The target is an AlpA family transcriptional regulator from Paracoccaceae, and the sequence used here may cover just one domain of it.

Target sequence: MDKNRLLSRDEVAEIYGISKRFLETAAMRDASPPAVRLGHRTVRYRVADIEAWIEAQTGTTTDRSGSG

The site combines an acidic helix with strands and loops that bear leucines and arginines. The binder is an antibody Fv, numbered sequentially along each chain rather than by an antibody scheme.

Starting design: VH: QVQLQESGPGLVAPSQSLSITCTVSGFPLTDAIINWVRQPPGKGLEWLGMIEGEDQAFYNSALKSRLSISKDNSKSQVFLKMNSLHTDDTARYYCARQDDDRLDYWGQGTTLTVSS VL: DIVLTQSPASLSASVGETVTITCRASGNLYNSLAWYQQKQGKSPQLLVYYASKLADGVPSRFSGSGSGTQYSLKINSLQPDDFGSYYCQHEDDILFTFGGGTKLEIK

Modelled complex:
Amino acid sequence: MDKNRLLSRDEVAEIYGISKRFLETAAMRDASPPAVRLGHRTVRYRVADIEAWIEAQTGTTTDRSGSG
Amino acid sequence: QVQLQESGPGLVAPSQSLSITCTVSGFPLTDAIINWVRQPPGKGLEWLGMIEGEDQAFYNSALKSRLSISKDNSKSQVFLKMNSLHTDDTARYYCARQDDDRLDYWGQGTTLTVSS
Amino acid sequence: DIVLTQSPASLSASVGETVTITCRASGNLYNSLAWYQQKQGKSPQLLVYYASKLADGVPSRFSGSGSGTQYSLKINSLQPDDFGSYYCQHEDDILFTFGGGTKLEIK
């Protein structure tokens, strides 16, 4: 998939298995995926940013458990 | 009530430029996403472009070299400009508000005829 | 670039019949598909979004379905007010694309 392509929340959920509820509430957490804001409550996600975010979540388990 | 209304010149000669204004009411234009769509007589809908809440515009790649979309938030107006008009640009031109990935409110449209 | 192909291009039906209109995509739409109704001489109006969700005020005799590259709009028990043109639409990397339309005419 083109790394510069911008995806909706529904597309991210269908492609990567990240729930829409997680994406909608991620701004209240420190580890939210980067988002591009187009307007009032309308966001998109760049493929490169989502994939980098997923890679960061699947890094060494000690790093993930220690970041709290 | 949410409303959008297009206004334009009606009739324009080939090679000239088009300017159409979309006036919105019932919602703030700031942070809104407004799209332009046209429909030639008896034909389907063609997406032209959109302008998002921080004034960046995106265009149909086939028409990008001739299109410009801008807005004035204080006047609640969005502007479509198209250069180098041809008779194939004859169509009804609509503005429409975007909600996520769909267009929830449309103007009545304004007809442009390109004829010598 | 995603291409949307609607079929049939035109359809004749009687009041009370059930009809189905299809939209086929050149690639996966991930259920990001909308349907619009355009009555003669009027602007388009949103009917369905996210493939199957009805827009506010749309009668339940309209329904959308499908996944992947194949989507359908079904109209049960046609009313006189349902005749007109129908368009599917997808957003691909910010850019909108419409299907070619289906004209629904009274028989």
């Amino acid at each position: 998939m083109d790394k510069n392509r911008l995806l909706s929340r529904d597309e991210v959920a269908e492609i990567y298995g990240i729930s829409k509820r997680f994406l909608e509430t991620a701004a209240m957490r420190d580890a939210s995926p980067p988002a591009v804001r187009l307007g009032h409550r309308t966001v998109r996600y760049r493929v490169a940013d989502i994939e980098a975010w997923i890679e960061a979540q699947t890094g060494t388990t000690t790093d993930r458990s220690g970041s709290g | 009530q949410v409303q959008l209304q297009e206004s334009g010149p009606g009739l324009v000669a080939p090679s000239q430029s088009l300017s159409i204004t979309c006036t919105v009411s019932g919602f703030p234009l700031t942070d809104a996403i407004i799209n332009w769509v046209r429909q030639p007589p008896g034909k389907g809908l063609e997406w032209l472009g959109m302008i998002e809440g921080e004034d960046q515009a995106f265009y149909n790649s086939a028409l990008k070299s001739r299109l410009s979309i801008s807005k004035d938030n204080s006047k609640s107006q969005v502007f479509l400009k198209m250069n180098s008009l041809h008779t194939d640009d004859t169509a009804r031109y609509y503005c429409a508000r975007q909600d996520d990935d769909r267009l929830d409110y449309w103007g009545q449209g304004t007809t442009l005829t390109v004829s010598s | 670039d995603i291409v949307l192909t609607q079929s049939p291009a035109s359809l004749s039906a009687s009041v009370g019949e059930t009809v189905t209109i299809t939209c086929r995509a050149s690639g996966n739409l991930y259920n990001s598909l909308a349907w619009y109704q355009q009555k003669q001489g009027k602007s388009p109006q949103l009917l369905v979004y996210y493939a199957s969700k009805l827009a506010d005020g749309v009668p339940s005799r309209f329904s959308g379905s499908g996944s992947g590259t194949q989507y359908s709009l079904k109209i049960n028990s046609l009313q006189p007010d349902d005749f007109g043109s129908y368009y599917c639409q997808h957003e691909d990397d910010i850019l909108f694309t419409f299907g070619g339309g289906t004209k629904l005419e009274i028989k």

Binder residues are always marked heavy or light, and all others belong to the target. At the start, heavy Ile33, heavy Glu52 and light Ile94 gather around the target's Leu38, while light Tyr30 and light Tyr50 lie against the helix. Heavy Asp100 and light Glu91 form salt bridges with Arg44, and light Asp92 pairs with Arg5. Every structure and every change in binding described here is computed, and none has been checked by experiment. Each candidate is built on the current lead, initially the starting design.

The first candidate mutates light Ile94 to Ser in CDR-L3, where the isoleucine rests against Leu6 and Leu38. Set against the current lead, this variant is predicted to be a far weaker binder. The complex cannot be modelled reliably, so the serine's contacts are unknown. A small polar side chain is probably a poor substitute for a hydrophobic one that covers both leucines.

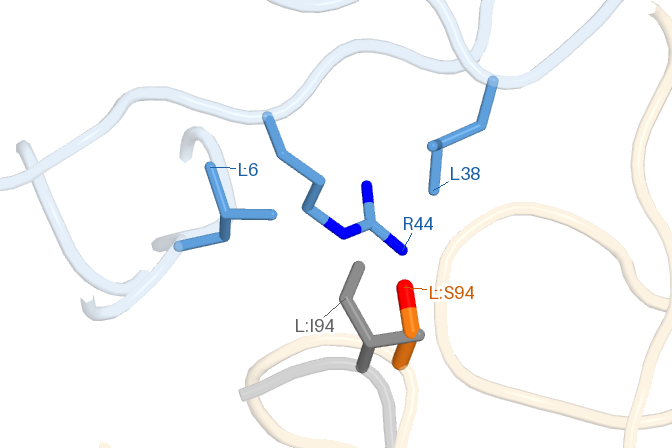
Light Ile94 to Ser is overlaid on the earlier pose near Leu6, Leu38 and Arg44, with the old side chain gray, the new one orange and target residues blue. These views use one predicted model apiece and draw its polar contacts as dashes; only those that persist from model to model count as bonds in the text.

In CDR-H1, heavy Ile33 to Ala shortens a side chain that touches Leu38, Gly39 and Thr42. The prediction suggests that this mutation is unfavorable to binding. Alanine only grazes Leu38, and the lost packing apparently outweighs a salt bridge that appears between heavy Asp99 and Arg41.

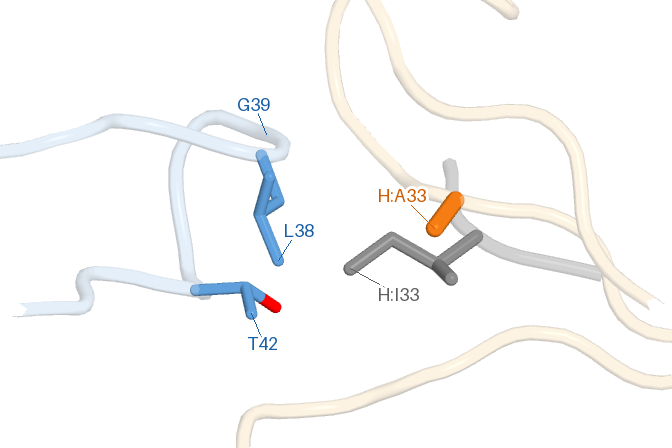
Heavy Ile33 to Ala is shown with Leu38, Gly39 and Thr42.

The next candidate combines heavy Ile33 to Val, at that same position, with light Asn31 to Lys and light Asp93 to Ser. The asparagine hardly reaches Glu14, while the aspartate lies against Arg5 and hydrogen-bonds to the Leu6 backbone. If these mutations are introduced, binding is expected to improve, and the candidate becomes the current lead.

Valine retains contact with Leu38 and Thr42, lysine settles against Glu14, and serine preserves the aspartate's contacts. Nearby, light Ser32 takes over Glu11 from light Tyr30, which now reaches Met1. A positive side chain plausibly suits the acidic helix, but the gain cannot be assigned to any single mutation.

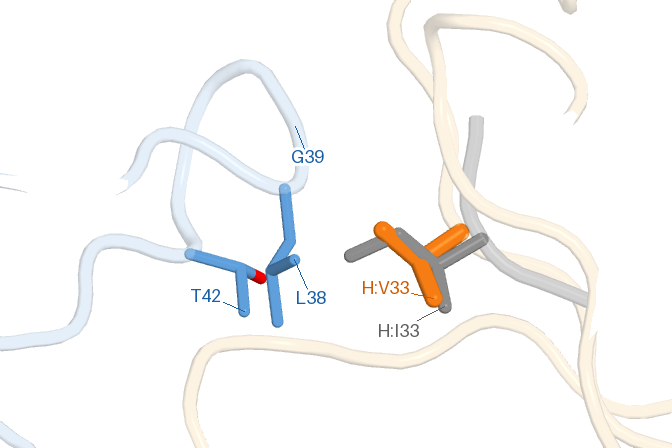
Heavy Ile33 to Val is shown with Leu38, Gly39 and Thr42.

Heavy Gly53 to Trp comes paired with heavy Asp100 to Gln. The CDR-H2 glycine hydrogen-bonds to Leu38, backbone to backbone. The CDR-H3 aspartate sits near Asp10, forms a salt bridge with Arg44, and uses its backbone to bond with Arg41, Thr42 and Arg44. This variant is one to drop, with far worse predicted binding.

Tryptophan keeps the backbone bond and spreads from Arg37 to His40, and glutamine bonds to the backbone of Arg41 and Val43. However, the aspartate's salt bridge disappears, as does the one that heavy Asp31 makes with Arg37 in the current lead. The added contacts may not repay the lost charge pairing or the cost of replacing glycine.

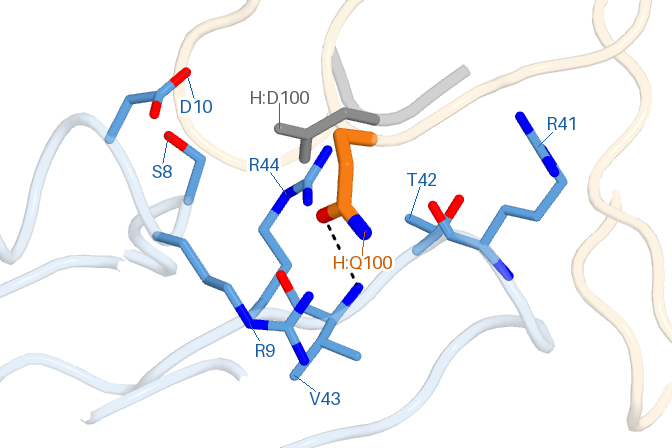
Heavy Asp100 to Gln is shown among target residues including Asp10, Arg41, Thr42, Val43 and Arg44.

Heavy Asp31 to Glu lengthens the CDR-H1 acid that pairs with Arg37 and meets His40 through packing and a backbone hydrogen bond. The variant's computed binding parallels that of the current lead, which stays in place. Only the backbone bond survives, suggesting that the Arg37 salt bridge adds little on its own.

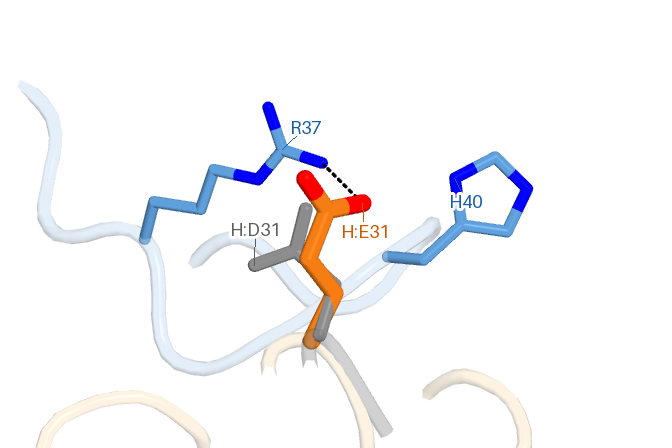
Heavy Asp31 to Glu appears beside Arg37 and His40.

Heavy Gly53 to Asn changes only the glycine that bonds to the Leu38 backbone. Compared with the current lead, the variant is modelled as a much weaker binder, and it finds no dependable placement on the target. Glycine may permit a close approach or a backbone shape that other residues find costly, which would also fit the tryptophan result.

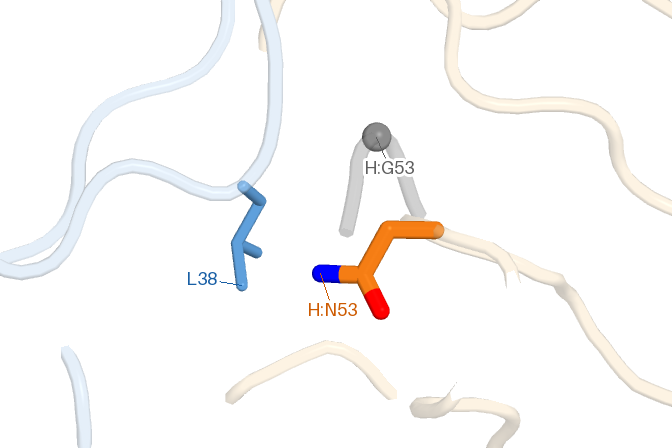
Heavy Gly53 to Asn is overlaid on the earlier pose beside Leu38.

Another candidate carries heavy Val33 to Thr, light Asn28 to Glu and light Tyr50 to Asn. The valine touches Leu38 and Thr42, light Asn28 brushes Arg5, and the tyrosine rests on Asp10 while hydrogen-bonding to Glu14. Placed in the current lead, the set seems strongly unfavorable to predicted binding. The model is too uncertain to supply new contacts. A hydroxyl beside Leu38 or the loss of a ring against the helix could each be harmful, but the effects are not separated.

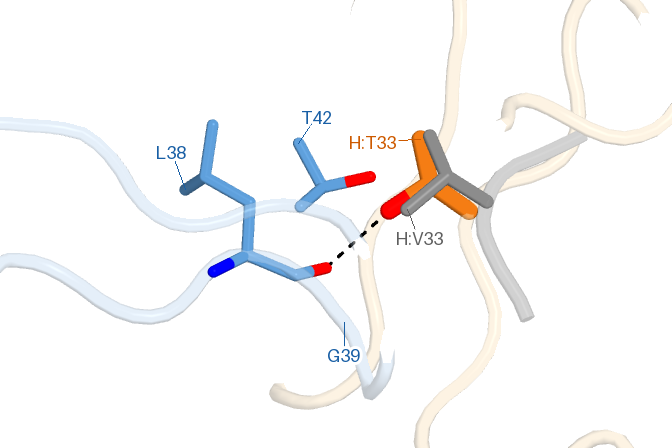
Heavy Val33 to Thr is shown with Leu38, Gly39 and Thr42.

Heavy Glu52 to Asp removes a methylene from a CDR-H2 side chain lying against Leu38. With this mutation in the binder, binding is predicted to improve, and it joins the current lead. Aspartate still touches Leu38, so the contacts do not explain the gain. Perhaps the shorter side chain gives up less freedom of movement in the complex.

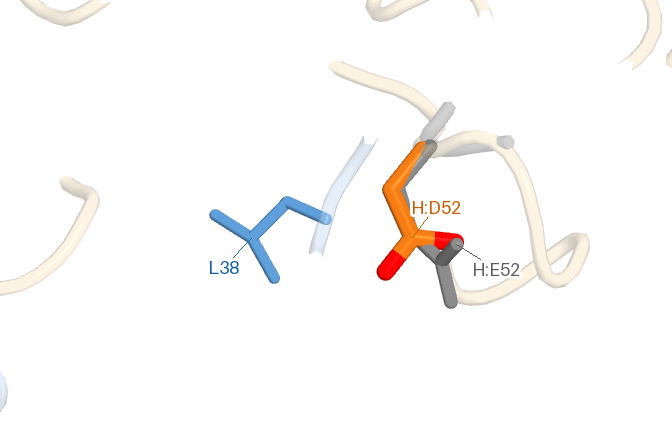
Heavy Glu52 to Asp appears beside Leu38.

Heavy Asp31 to Glu now returns on this background, where the aspartate pairs with Arg37, touches Gly39 and His40, and bonds to the His40 backbone. The prediction is no real gain and no real loss, so aspartate stays. Glutamate again keeps just the bond between backbones, which may be the more useful part of this contact.

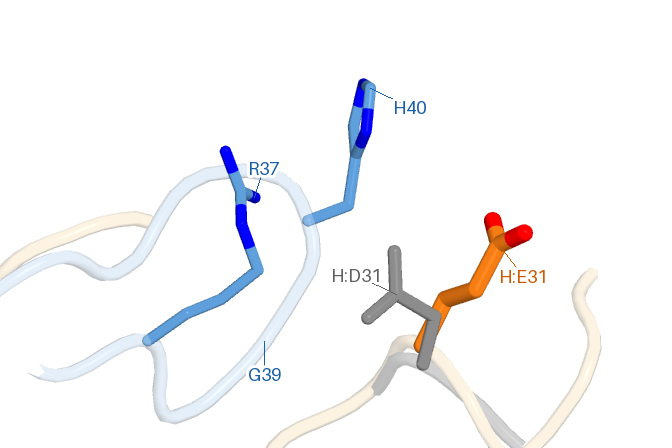
Heavy Asp31 to Glu is shown with Arg37, Gly39 and His40.

Heavy Glu54 to Gln and light Asp92 to Tyr each remove a negative charge. The glutamate only skims Arg37 and Leu38, whereas the aspartate forms a salt bridge with Arg5. In predicted binding this variant outperforms the current lead, and both mutations are carried forward.

Glutamine remains at the margin, while tyrosine lies against Arg5. An aromatic ring can make good contact with arginine, and neutral groups cost less than charged ones to withdraw from water. Either effect could contribute, since the mutations arrive together.

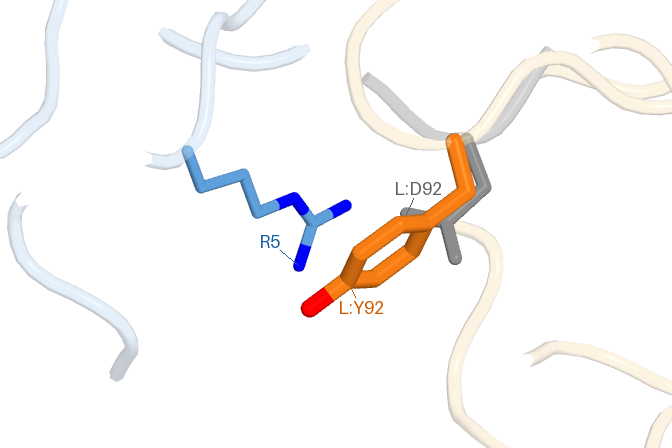
Light Asp92 to Tyr appears beside Arg5.

Heavy Gln98 to Tyr and light Leu29 to His alter residues in faint contact with the target, the former with His40, Thr42 and Arg44, the latter with Glu11. Against the current lead, the variant is computed to be a far weaker binder.

Tyrosine meets Thr42 and hydrogen-bonds to Arg44, histidine stays marginal, and light Tyr50 loses its packing against Glu14 amid other shifts. These contacts do not readily explain so large a loss. One or both original residues may support the shape of the antibody's own loops.

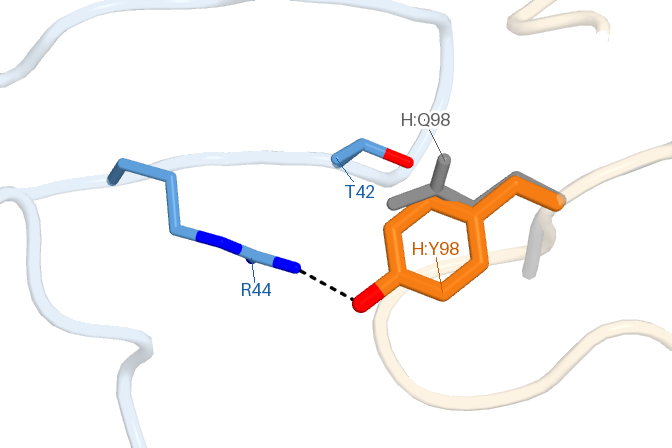
Heavy Gln98 to Tyr is shown with Thr42 and Arg44.

Light Tyr50 to Phe and light Tyr92 to Phe each remove a hydroxyl. The first tyrosine covers Asp10 and Glu14 and hydrogen-bonds to the latter, and the second rests on Arg5. The pair appears inconsequential for predicted binding, and the current lead keeps its tyrosines. Both rings retain their packing while the hydrogen bond goes, so the rings probably matter more than the hydroxyls.

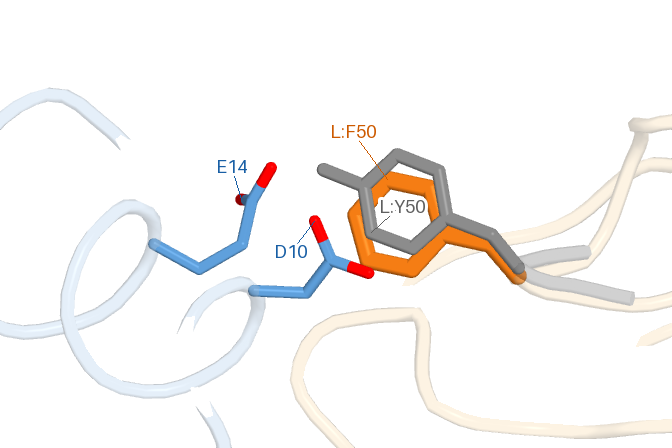
Light Tyr50 to Phe appears beside Asp10 and Glu14.

Light Ser93 to Gly removes the CDR-L3 side chain that touches Arg5 and bonds to the Leu6 backbone. If glycine is introduced here, binding is expected to weaken. It makes only glancing contact with those residues, and neighboring light Ile94 loses touch with Leu38. A small hydrogen-bonding side chain, whether serine or the original aspartate, likely helps hold this loop in position.

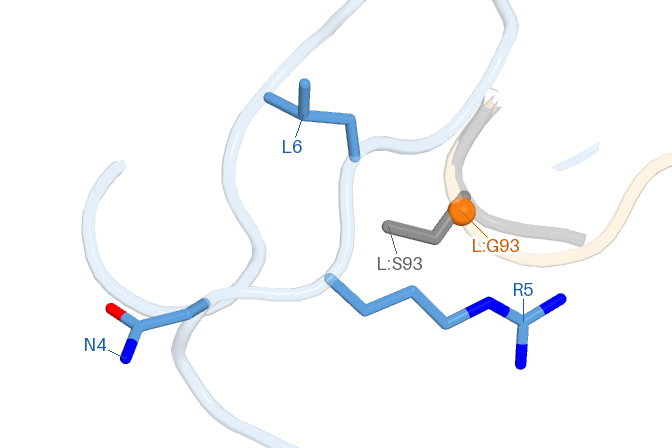
Light Ser93 to Gly is shown with Asn4, Arg5 and Leu6.

Heavy Asp31 to Tyr is combined with light Tyr92 to Lys. The aspartate engages Arg37, Gly39 and the His40 backbone, and light Tyr92 lies against Arg5. This candidate is set aside, as it is predicted to bind worse.

Heavy Tyr31 keeps only the backbone bond, and heavy Val33 loses Thr42, although light Lys31 gains a salt bridge with Glu14. Light Lys92 still touches Arg5 but brings a positive charge beside it. Repulsion is a plausible cause, given that losing the Arg37 salt bridge is tolerated with glutamate, though the new tyrosine may contribute.

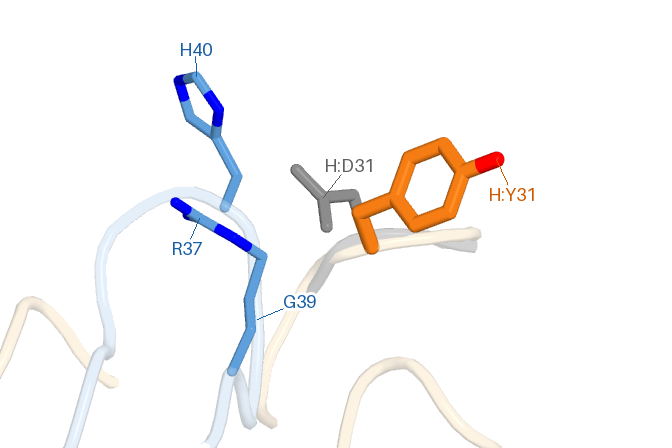
Heavy Asp31 to Tyr is shown with Arg37, Gly39 and His40.

Heavy Gln54 to Lys places a positive charge where glutamine scarcely reaches Arg37 and Leu38. The variant's modelled binding roughly matches that of the current lead, and glutamine is retained. Lysine is just as peripheral, which probably explains why this substitution has little effect.

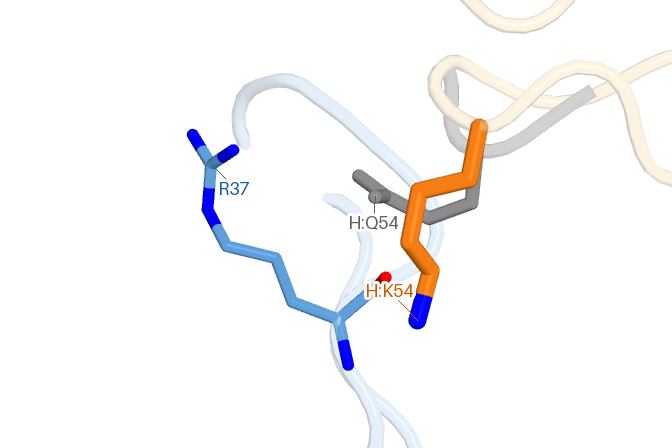
Heavy Gln54 to Lys appears beside Arg37.

The next candidate joins heavy Asp31 to Leu, heavy Arg97 to Lys and light Glu91 to Gly. The aspartate contacts Arg37, Gly39 and His40, the arginine has no consistent target partner, and the glutamate forms a salt bridge with Arg44. Relative to the current lead, this is predicted to be a much weaker binder, and no trustworthy arrangement of the complex emerges. Removing a partner of Arg44 is a reasonable suspect, echoing heavy Asp100 to Gln, but neither mutation is tested alone.

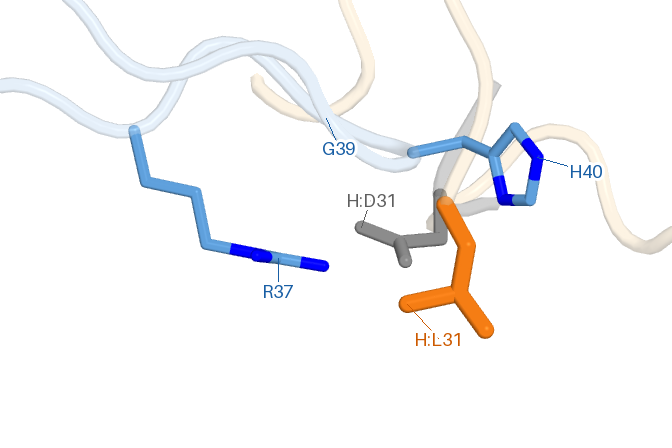
Heavy Asp31 to Leu is overlaid on the earlier pose with Arg37, Gly39 and His40.

Light Tyr92 to Asp and light Ser93 to Lys change adjacent residues that touch Arg5, with the serine also bonding to the Leu6 backbone. By the computation, the pair seems highly unfavorable to binding.

The restored aspartate hardly meets Arg5 and does not recover its original salt bridge. Lysine touches Arg5 and pairs with Asp2, but the bond to Leu6 is gone, and light Tyr50 loses its hold on Glu14. Giving up both the ring and the bond to Leu6 may unseat CDR-L3.

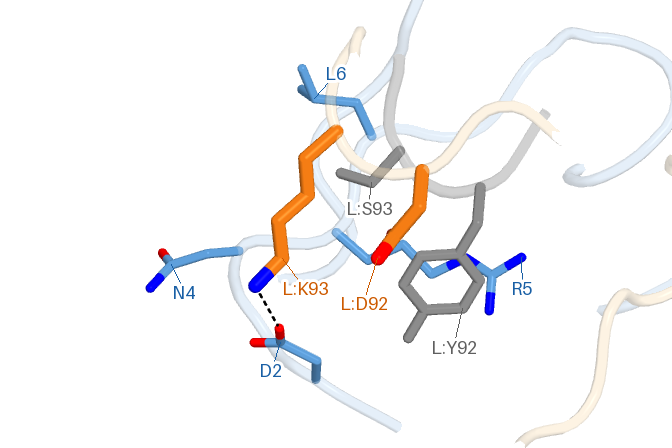
Light Tyr92 to Asp and light Ser93 to Lys are shown with Asp2, Asn4, Arg5 and Leu6.

Heavy Asp99 to Tyr replaces a salt-bridge partner of Arg41, and the accompanying light Tyr30 to Lys replaces a ring lying on Glu14 and Ile15. If both are introduced, binding is predicted to weaken. The new tyrosine touches and hydrogen-bonds to Arg41, while lysine still reaches Glu14 and Ile15. The cost could come from the lost charge pair, from poorer coverage of Ile15, or from light Glu91 now lying near the similarly charged Glu11.

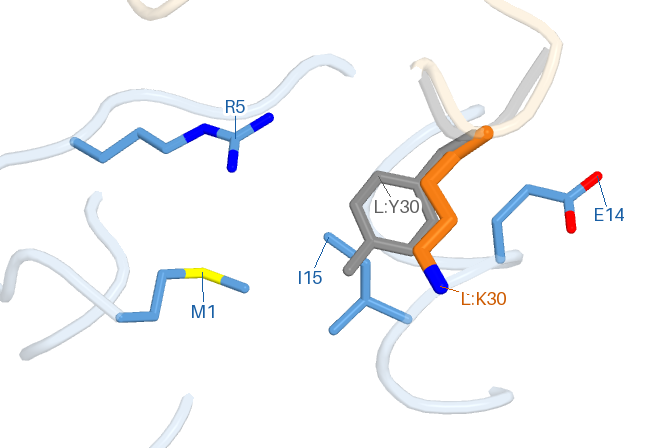
Light Tyr30 to Lys is shown with Met1, Arg5, Glu14 and Ile15.

The best design overall therefore carries heavy Ile33 to Val, heavy Glu52 to Asp, heavy Glu54 to Gln, light Asn31 to Lys, light Asp92 to Tyr and light Asp93 to Ser. It is predicted to bind far better than the starting design, and its interface is modelled with confidence.

Final design: VH: QVQLQESGPGLVAPSQSLSITCTVSGFPLTDAVINWVRQPPGKGLEWLGMIDGQDQAFYNSALKSRLSISKDNSKSQVFLKMNSLHTDDTARYYCARQDDDRLDYWGQGTTLTVSS VL: DIVLTQSPASLSASVGETVTITCRASGNLYKSLAWYQQKQGKSPQLLVYYASKLADGVPSRFSGSGSGTQYSLKINSLQPDDFGSYYCQHEYSILFTFGGGTKLEIK

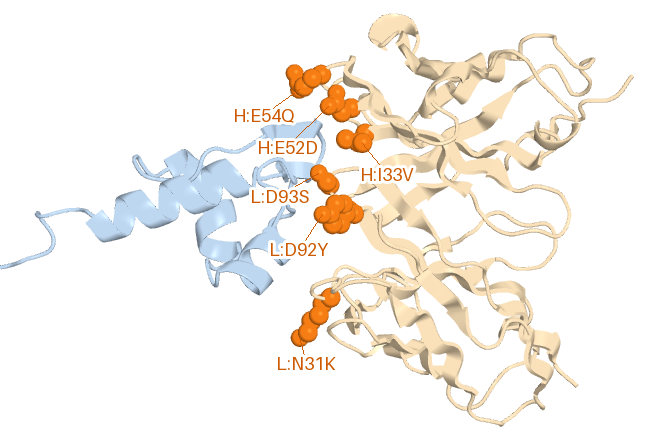
The final complex shows the target in pale blue and the binder in pale orange, with side chains that differ from the start as orange spheres.

Against this target, the predictions favor hydrophobic cover for Leu6 and Leu38, supplied by isoleucine at light 94 and valine or isoleucine at heavy 33. Beside these, they favor glycine at heavy 53 and aspartate over glutamate at heavy 52. Around Arg5 and Leu6, the preferred combination is an aromatic ring at light 92 and a small hydrogen-bonding residue at light 93. Less certainly, because the evidence comes from combined mutations, they favor rings at light 30 and light 50 against the helix, and acids at heavy 99, heavy 100 and light 91 facing Arg41 and Arg44.

There is room for glutamate at heavy 31, lysine at heavy 54, and phenylalanine at light 50 and light 92. The predictions argue against cutting the hydrophobic contacts down to alanine or serine, adding a side chain at heavy 53, or giving up the hydrogen bond to the Leu6 backbone. More tentatively, they discourage placing a positive charge beside Arg5 or removing the acidic partners of Arg44.